A nanobody against a deazaflavin-dependent oxidoreductase

The target was a deazaflavin-dependent oxidoreductase of the nitroreductase family, from Actinomycetes.

Target sequence: MNRVEHTGHMRNTQRPSPPTGVKRRLLRAPVTLYRWHLGGLLGHRFLLLEHVGRRSGKTRQVVLEVVDHDDASDSWVVAAGYGTASDWYRNLTAHPRARVQVGRRRSEVEADFLGTEEGGDLMAYYGSVHPRIGVRLCKSMGFDVDGTPEDFREAGRHIHFVRLRPVRA

Starting nanobody: QVQLQESGGGLVQAGGSLRLSCVASGRTDSINWMVWFRQAPGKERKFVAAINAGTIIYAESVKGRFTISRDNAKNTVHLQMNSLKPEDTAVYYCHSGRLFSRPSYWGKGTQVTVSS

Modelled complex:
């Protein structure tokens, strides 16, 4: 059987269910996962996000994993590993202008926050077009999916995606 | 390498219908997915519908009202939009290629305006 889900009391075989809290990893997606399983994303690693603290007004820095990068538009997609509890996510909500640095290259960006329905729609589409990458992405965020568009959609509703678009584009 | 051209936009009353078309030209032999996105004023560009040889995917907000179809002989994708609402007002873009990486091909867009 090549498609065996974990059979603890939380198996998702017949009906979609939210992943359990214990299966949701709040730390970080493994860099090795991106290198081995994300195909055209080889070479995308981490970005430094420089943003404004919502209460202090001071410059804050955080290192985030890049989920995807569009060279033509020079935009990055990141996901909040701690969801809306992430300070950087809340800071960008209040002040969506920020600066990103990848390697030596710096860019001014504006944050686009994907809503729950949009995250679901995006994941349904993205996971169906890139099924191996989609399954790995969901798993790195703590969600086991069966590879159907409907299951990708449910996982995507729980993933908080942010698109960082260059402001001079 | 791929050029996309949308057409069929316009002004329509709520409850009405429009049919959008997107014609692909250039190196179309590499096209697998054809996708519609839309962008309302002041909003980000959002997914509407996608089609390949075996799969059709709709955004939840348009499911049951919009129908995507593809004419491979003409390298054309269509979006039949029924039961239009004012919130469907947007510039509609045709997309092919990868969503967040290259290659990524976009059309120039076609305006759809739905009046109440």
């Amino acid at each position: 059987m090549n498609r065996v889900e974990h059979t603890g009391h939380m198996r998702n075989t017949q009906r979609p269910s939210p992943p359990t809290g214990v299966k949701r990893r709040l730390l970080r997606a493994p860099v090795t996962l991106y290198r081995w399983h994300l195909g055209g994303l080889l070479g995308h690693r981490f970005l430094l996000l420089e943003h404004v603290g919502r209460r202090s007004g001071k410059t804050r820095q955080v290192v985030l994993e890049v989920v995807d990068h569009d060279d033509a538009s020079d935009s990055w997609v990141v996901a909040a590993g701690y969801g809306t509890a992430s300070d950087w996510y809340r800071n960008l909500t209040a002040h969506p202008r920020a600066r990103v640095q990848v390697g030596r290259r710096r860019s001014e960006v504006e944050a686009d926050f994907l809503g729950t329905e949009e995250g679901g729609d995006l994941m349904a589409y993205y996971g169906s077009v890139h099924p191996r990458i989609g399954v790995r992405l969901c798993k790195s965020m703590g969600f086991d999916v069966d590879g159907t568009p409907e299951d990708f959609r449910e996982a995507g509703r729980h993933i908080h995606f942010v698109r960082l678009r260059p402001v001079r584009a | 390498q791929v050029q996309l051209q949308e057409s069929g936009g316009g002004l329509v009353q709520a409850g009405g219908s429009l049919r959008l078309s997107c014609v692909a030209s250039g190196r179309t032999d590499s096209i697998n997915w054809m996708v519609w996105f839309r962008q309302a004023p002041g909003k980000e560009r959002k997914f509407v519908a996608a089609i390949n040889a075996g799969t059709i995917i709709y955004a939840e907000s348009v499911k049951g009202r919009f129908t995507i179809s593809r004419d491979n002989a003409k390298n054309t994708v269509h979006l039949q939009m029924n039961s239009l609402k004012p919130e469907d007002t947007a510039v509609y873009y045709c997309h092919s290629g990868r969503l967040f990486s290259r290659p990524s091909y976009w059309g120039k867009g076609t305006q759809v305006t739905v009046s109440s």

The site was largely helical, taking in target residues E117, D121, A124, Y125, S128 and V129, together with P149 and R153. All structures and binding changes described here were computed, not observed. Numbering is sequential along each chain and follows no antibody scheme. Each round began from the best design so far, the parent.

Round 1 made the swaps I57T/F100G. In CDR2, I57 rested on target A124, and in CDR3, F100 lay against target D68 and Y126. Bearing both swaps, the binder was predicted to bind about as strongly, and the parent stayed. T57 touched target A124 and P149, while G100 had no lasting contact. The pose shifted, trading contacts elsewhere, which may have offset the missing ring.

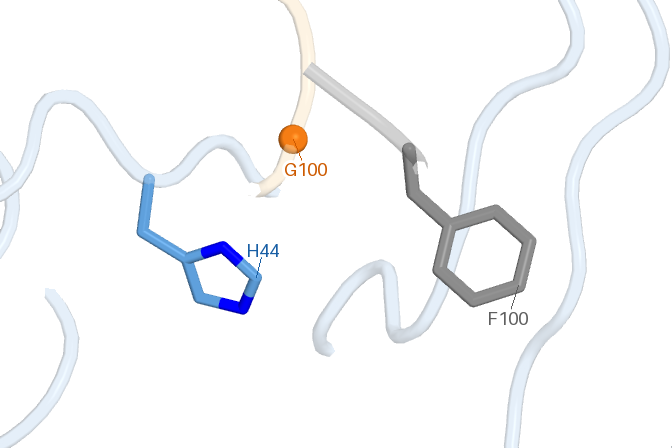
F100G near target H44, with the old binder laid onto the new pose, the old side chain gray, the new residue orange and the target blue. These views use one predicted model apiece and draw its polar contacts as dashes; the text counts only contacts that most of the models share.

Round 2 tried A59F/R102K, where A59 in CDR2 grazed target D121 and R102 in CDR3 grazed target D71. The variant underperformed the parent in predicted binding and was dropped. It could not be placed reliably, so no contacts explained the loss.

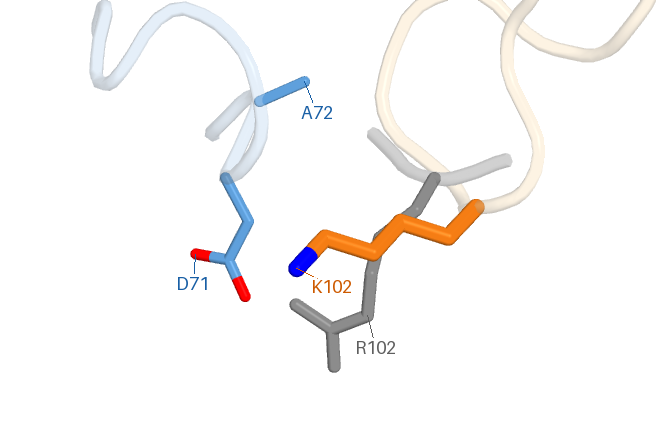
R102K near target D71 and A72, laid onto the parent's pose.

Round 3 combined A50S/F100M. A50 in CDR2 sat against target Y125, and F100 against target D68 and Y126. With these swaps, the modelled association seemed to deteriorate. No dependable pose emerged, and either swap could have been responsible.

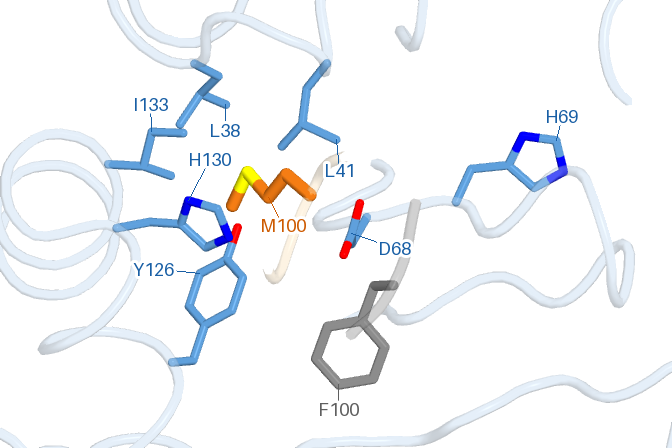
F100M on the parent's pose, among target L38, L41, D68, H69, Y126, H130 and I133.

Round 4 changed the same alanine beside target Y125 on its own, as A50W. The variant's predicted affinity was lower than the parent's. Its placement was uncertain, but an indole may have been too large for a space that held a methyl group.

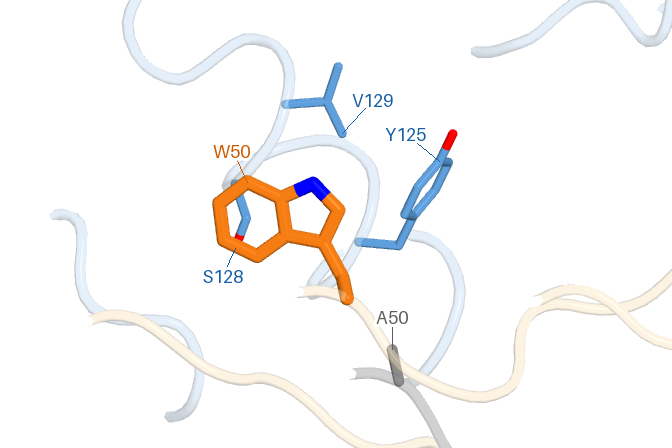
A50W beside target Y125, S128 and V129.

Round 5 made the single swap F100Q, replacing the ring on target D68 and Y126 with an amide. In its presence, predicted binding appeared enhanced, and the variant became the parent. Q100 hydrogen-bonded to the backbone of target V66, and binder L99 gained contact with target Y126 and H130. Glutamine probably helped by offering a polar bond that phenylalanine cannot make, or by letting the loop resettle.

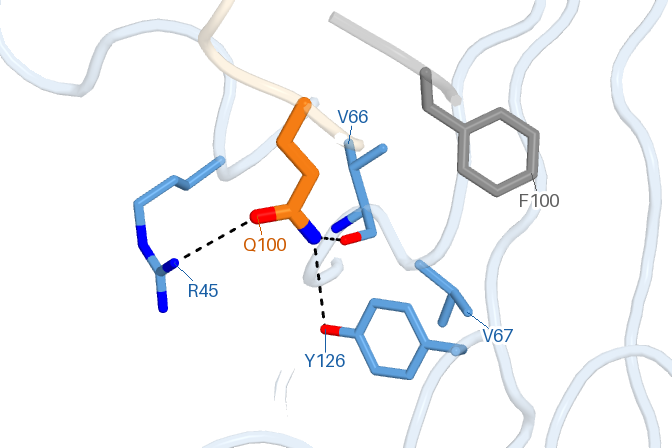
F100Q near target R45, V66, V67 and Y126, with the old binder laid onto the new pose.

Round 6 tried A59Y/L99M. A59 lightly touched target D121, while L99 in CDR3 lay on target Y125, Y126 and H130. Bearing this pair, the binder was predicted to bind far less strongly, and the parent stayed. There was no trustworthy pose. Crowding by a ring at position 59 would fit both this result and round 2, though neither isolated it.

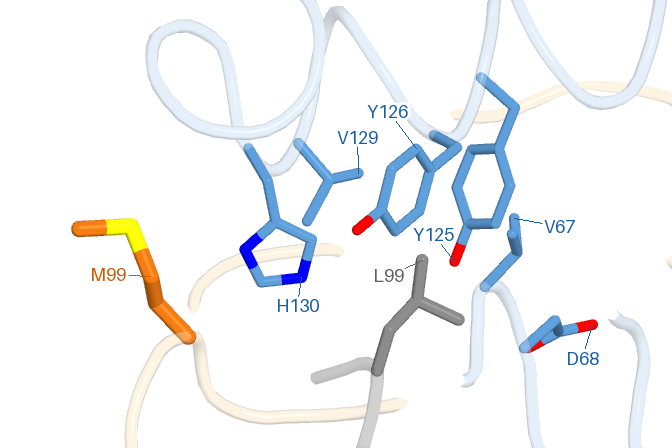
L99M on the parent's pose, near target V67, D68, Y125, Y126, V129 and H130.

Round 7 introduced L99S/S104N into CDR3, where L99 contacted target Y125, Y126 and H130, and S104 hydrogen-bonded to target D71. The variant outperformed the parent in predicted binding and replaced it. S99 only brushed target H130, and N104 only brushed target D71. These thinner contacts did not explain the gain, although the leucine was evidently dispensable.

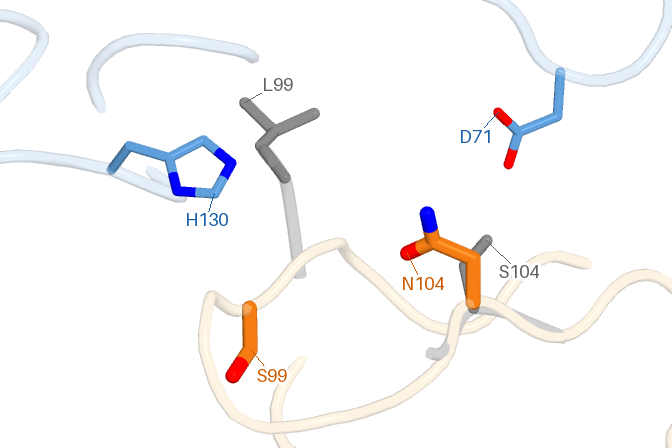
L99S/S104N near target D71 and H130, with the old binder laid onto the new pose.

Round 8 paired A59V/H95N. A59 skimmed target D121, and H95, at the base of CDR3, skimmed target Y125. With these swaps, the computed association seemed to deteriorate sharply, and neither was kept. V59 pressed against target D121, putting a larger nonpolar group by a carboxylate, while N95 had no persistent contact. Either change could have been costly.

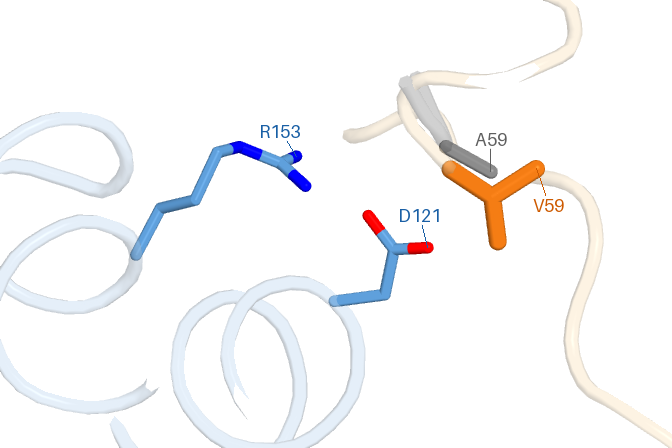
A59V beside target D121 and R153.

Round 9 tried W33S/N104Y. In CDR1, W33 covered target S128 and V129, while N104 just reached target D71. This variant's predicted affinity was far lower, and it was discarded. Its pose was unresolved. Losing the broad indole surface was a plausible cause, but the new tyrosine could have contributed.

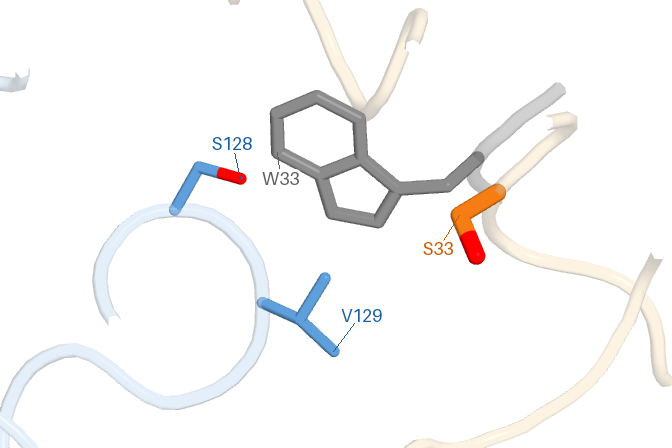
W33S beside target S128 and V129.

Round 10 applied A59V alone, at the alanine grazing target D121. In its presence, predicted binding appeared diminished, and the parent stayed. V59 again pressed on target D121, and binder E60 lost its contact with target E117, suggesting that added bulk disturbed the neighbouring residue. The steeper fall in round 8, from the same parent, implied that H95N had carried its own cost.

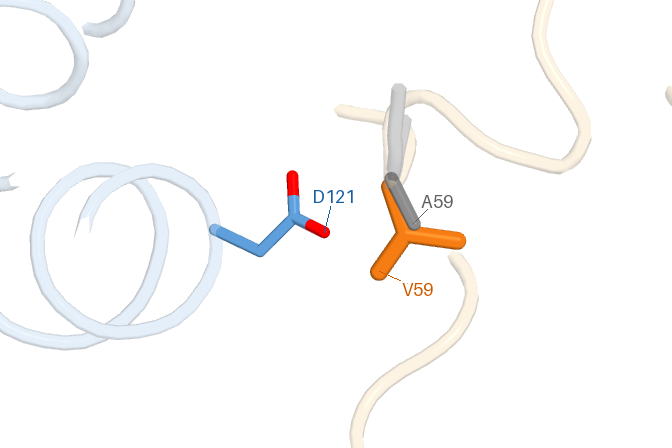
A59V beside target D121.

Round 11 made V35M/A53G. V35 in CDR1 rested on target Y125, whereas A53 in CDR2 had no regular partner. Bearing these swaps, the binder was predicted to bind more strongly and became the parent. M35 lightly touched target V129, G53 stayed out of contact, and binder A50 lost its contact with target Y125. The contacts offered no clear reason for the gain.

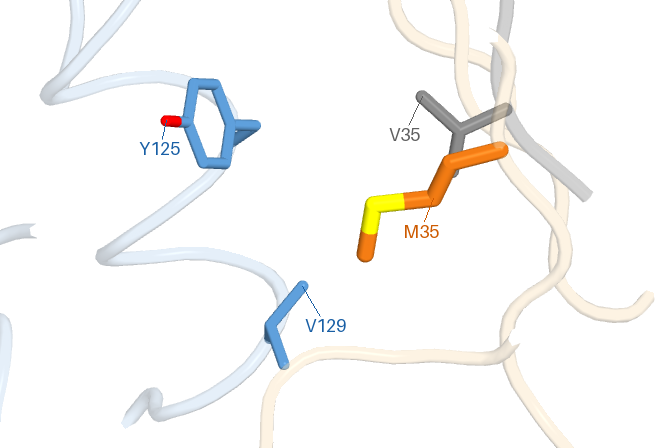
V35M beside target Y125 and V129.

Round 12 tried R98Y/Q100L in CDR3. R98 grazed target V129 and H130, and Q100 by then had no stable contact. The variant underperformed the parent in predicted binding and was set aside. Neither new residue engaged the target steadily, so the loop may have gained hydrophobic surface without burying it.

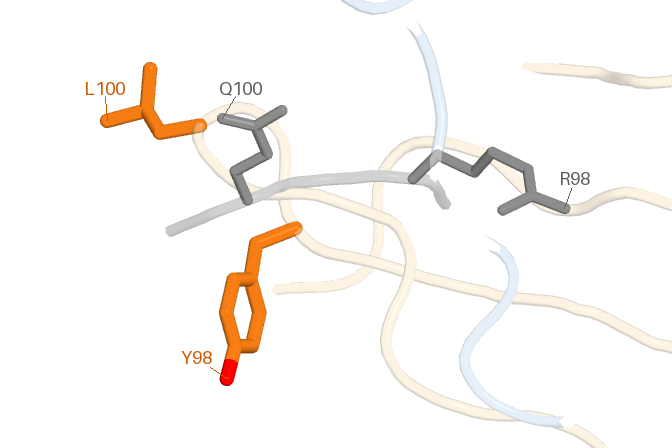
R98Y/Q100L, with the old binder laid onto the new pose and no target residue close enough to draw.

Round 13 combined W33S/Y58E. W33 lay on target S128 and V129, and Y58 in CDR2 made a backbone hydrogen bond to target R153. With this pair, the modelled association seemed to deteriorate greatly, and the parent stayed. E58 kept the backbone bond, but S33 lost touch with the target. Despite new contacts elsewhere, binder F37 no longer lay against target Y125, nor binder E60 against target R153. Two large losses involving W33S pointed to the tryptophan, though it was never changed alone.

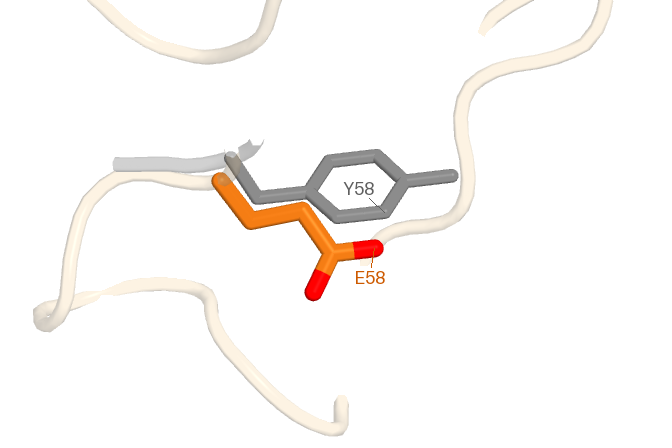
Y58E, with no target residue close enough to draw.

Round 14 tried M35V/Q100G, where M35 brushed target V129 and Q100 lacked a steady partner. The variant's predicted affinity was lower, and it was dropped. V35 regained target Y125, G100 grazed target V129 and H130, and binder S99 hydrogen-bonded to the backbone of target V129. These added contacts left the decline unexplained.

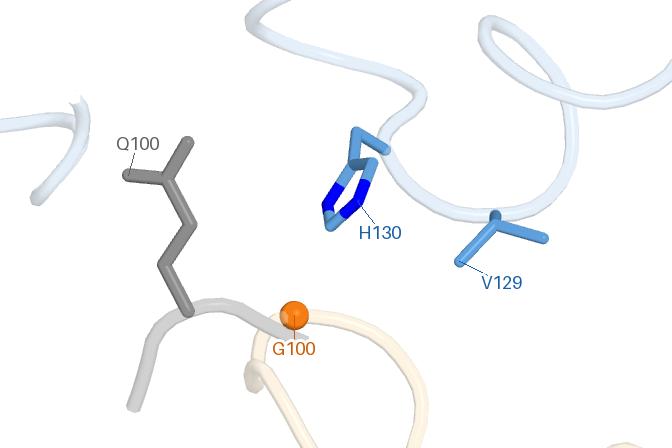
Q100G near target V129 and H130, with the old binder laid onto the new pose.

Round 15 made N32D/I57V. N32 in CDR1 had no lasting contact, while I57 lay on target A124, Y125 and P149. In the presence of these swaps, predicted binding appeared enhanced, and both were kept. D32 remained out of contact, and V57 retained the same partners. Binder M35 settled on target V129, binder T55 reached target P149, and binder N52 hydrogen-bonded to the backbone of target S128, a residue that W33 no longer covered. Binder E44 also moved clear of the like-charged target D70. A small reseating may have produced the gain, but neither swap could be credited alone.

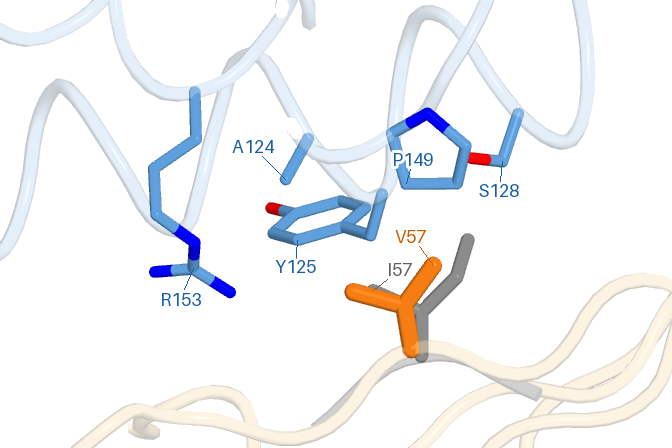
I57V among target A124, Y125, S128, P149 and R153.

The best design came from round 15. It carried N32D/V35M/A53G/I57V/L99S/F100Q/S104N, had a confidently modelled interface, and was predicted to bind far better than the start.

Final sequence: QVQLQESGGGLVQAGGSLRLSCVASGRTDSIDWMMWFRQAPGKERKFVAAINGGTIVYAESVKGRFTISRDNAKNTVHLQMNSLKPEDTAVYYCHSGRSQSRPNYWGKGTQVTVSS

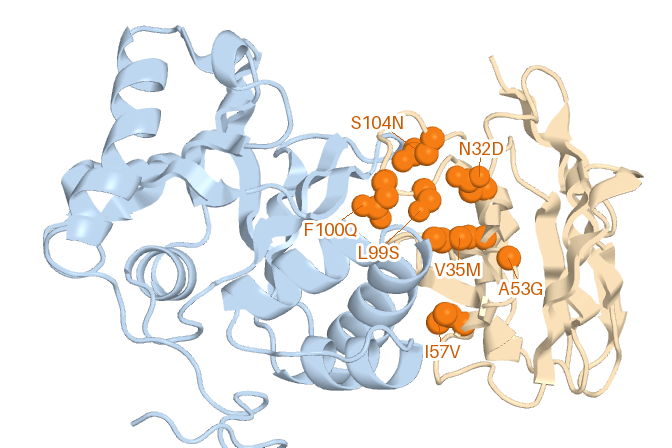
The final complex, with the target pale blue, the binder pale orange and side chains that differ from the start as orange spheres.

The predictions favored a binder that covered target Y125 and V129 with aromatic and nonpolar side chains, supplied by W33, M35 and the framework residues F37 and F47, with a compact V57 over target A124 and P149. Polar contacts surrounded this patch. Binder E44, K46 and E60 formed salt bridges with target R165, E118 and R153 respectively, and the backbone of binder Y58 also held target R153. Polar side chains suited binder positions 52, 99 and 100, where asparagine, serine and glutamine ended up bonded to the target backbone at S128, V129 and R132. Of the retained swaps, only F100Q was shown to help by itself.

The predictions also favored keeping alanine at binder positions 50 and 59, where every replacement tried accompanied a loss, and keeping H95. Less directly, because the evidence came from paired swaps, they argued against shrinking W33 or placing hydrophobic residues at binder positions 98 and 100.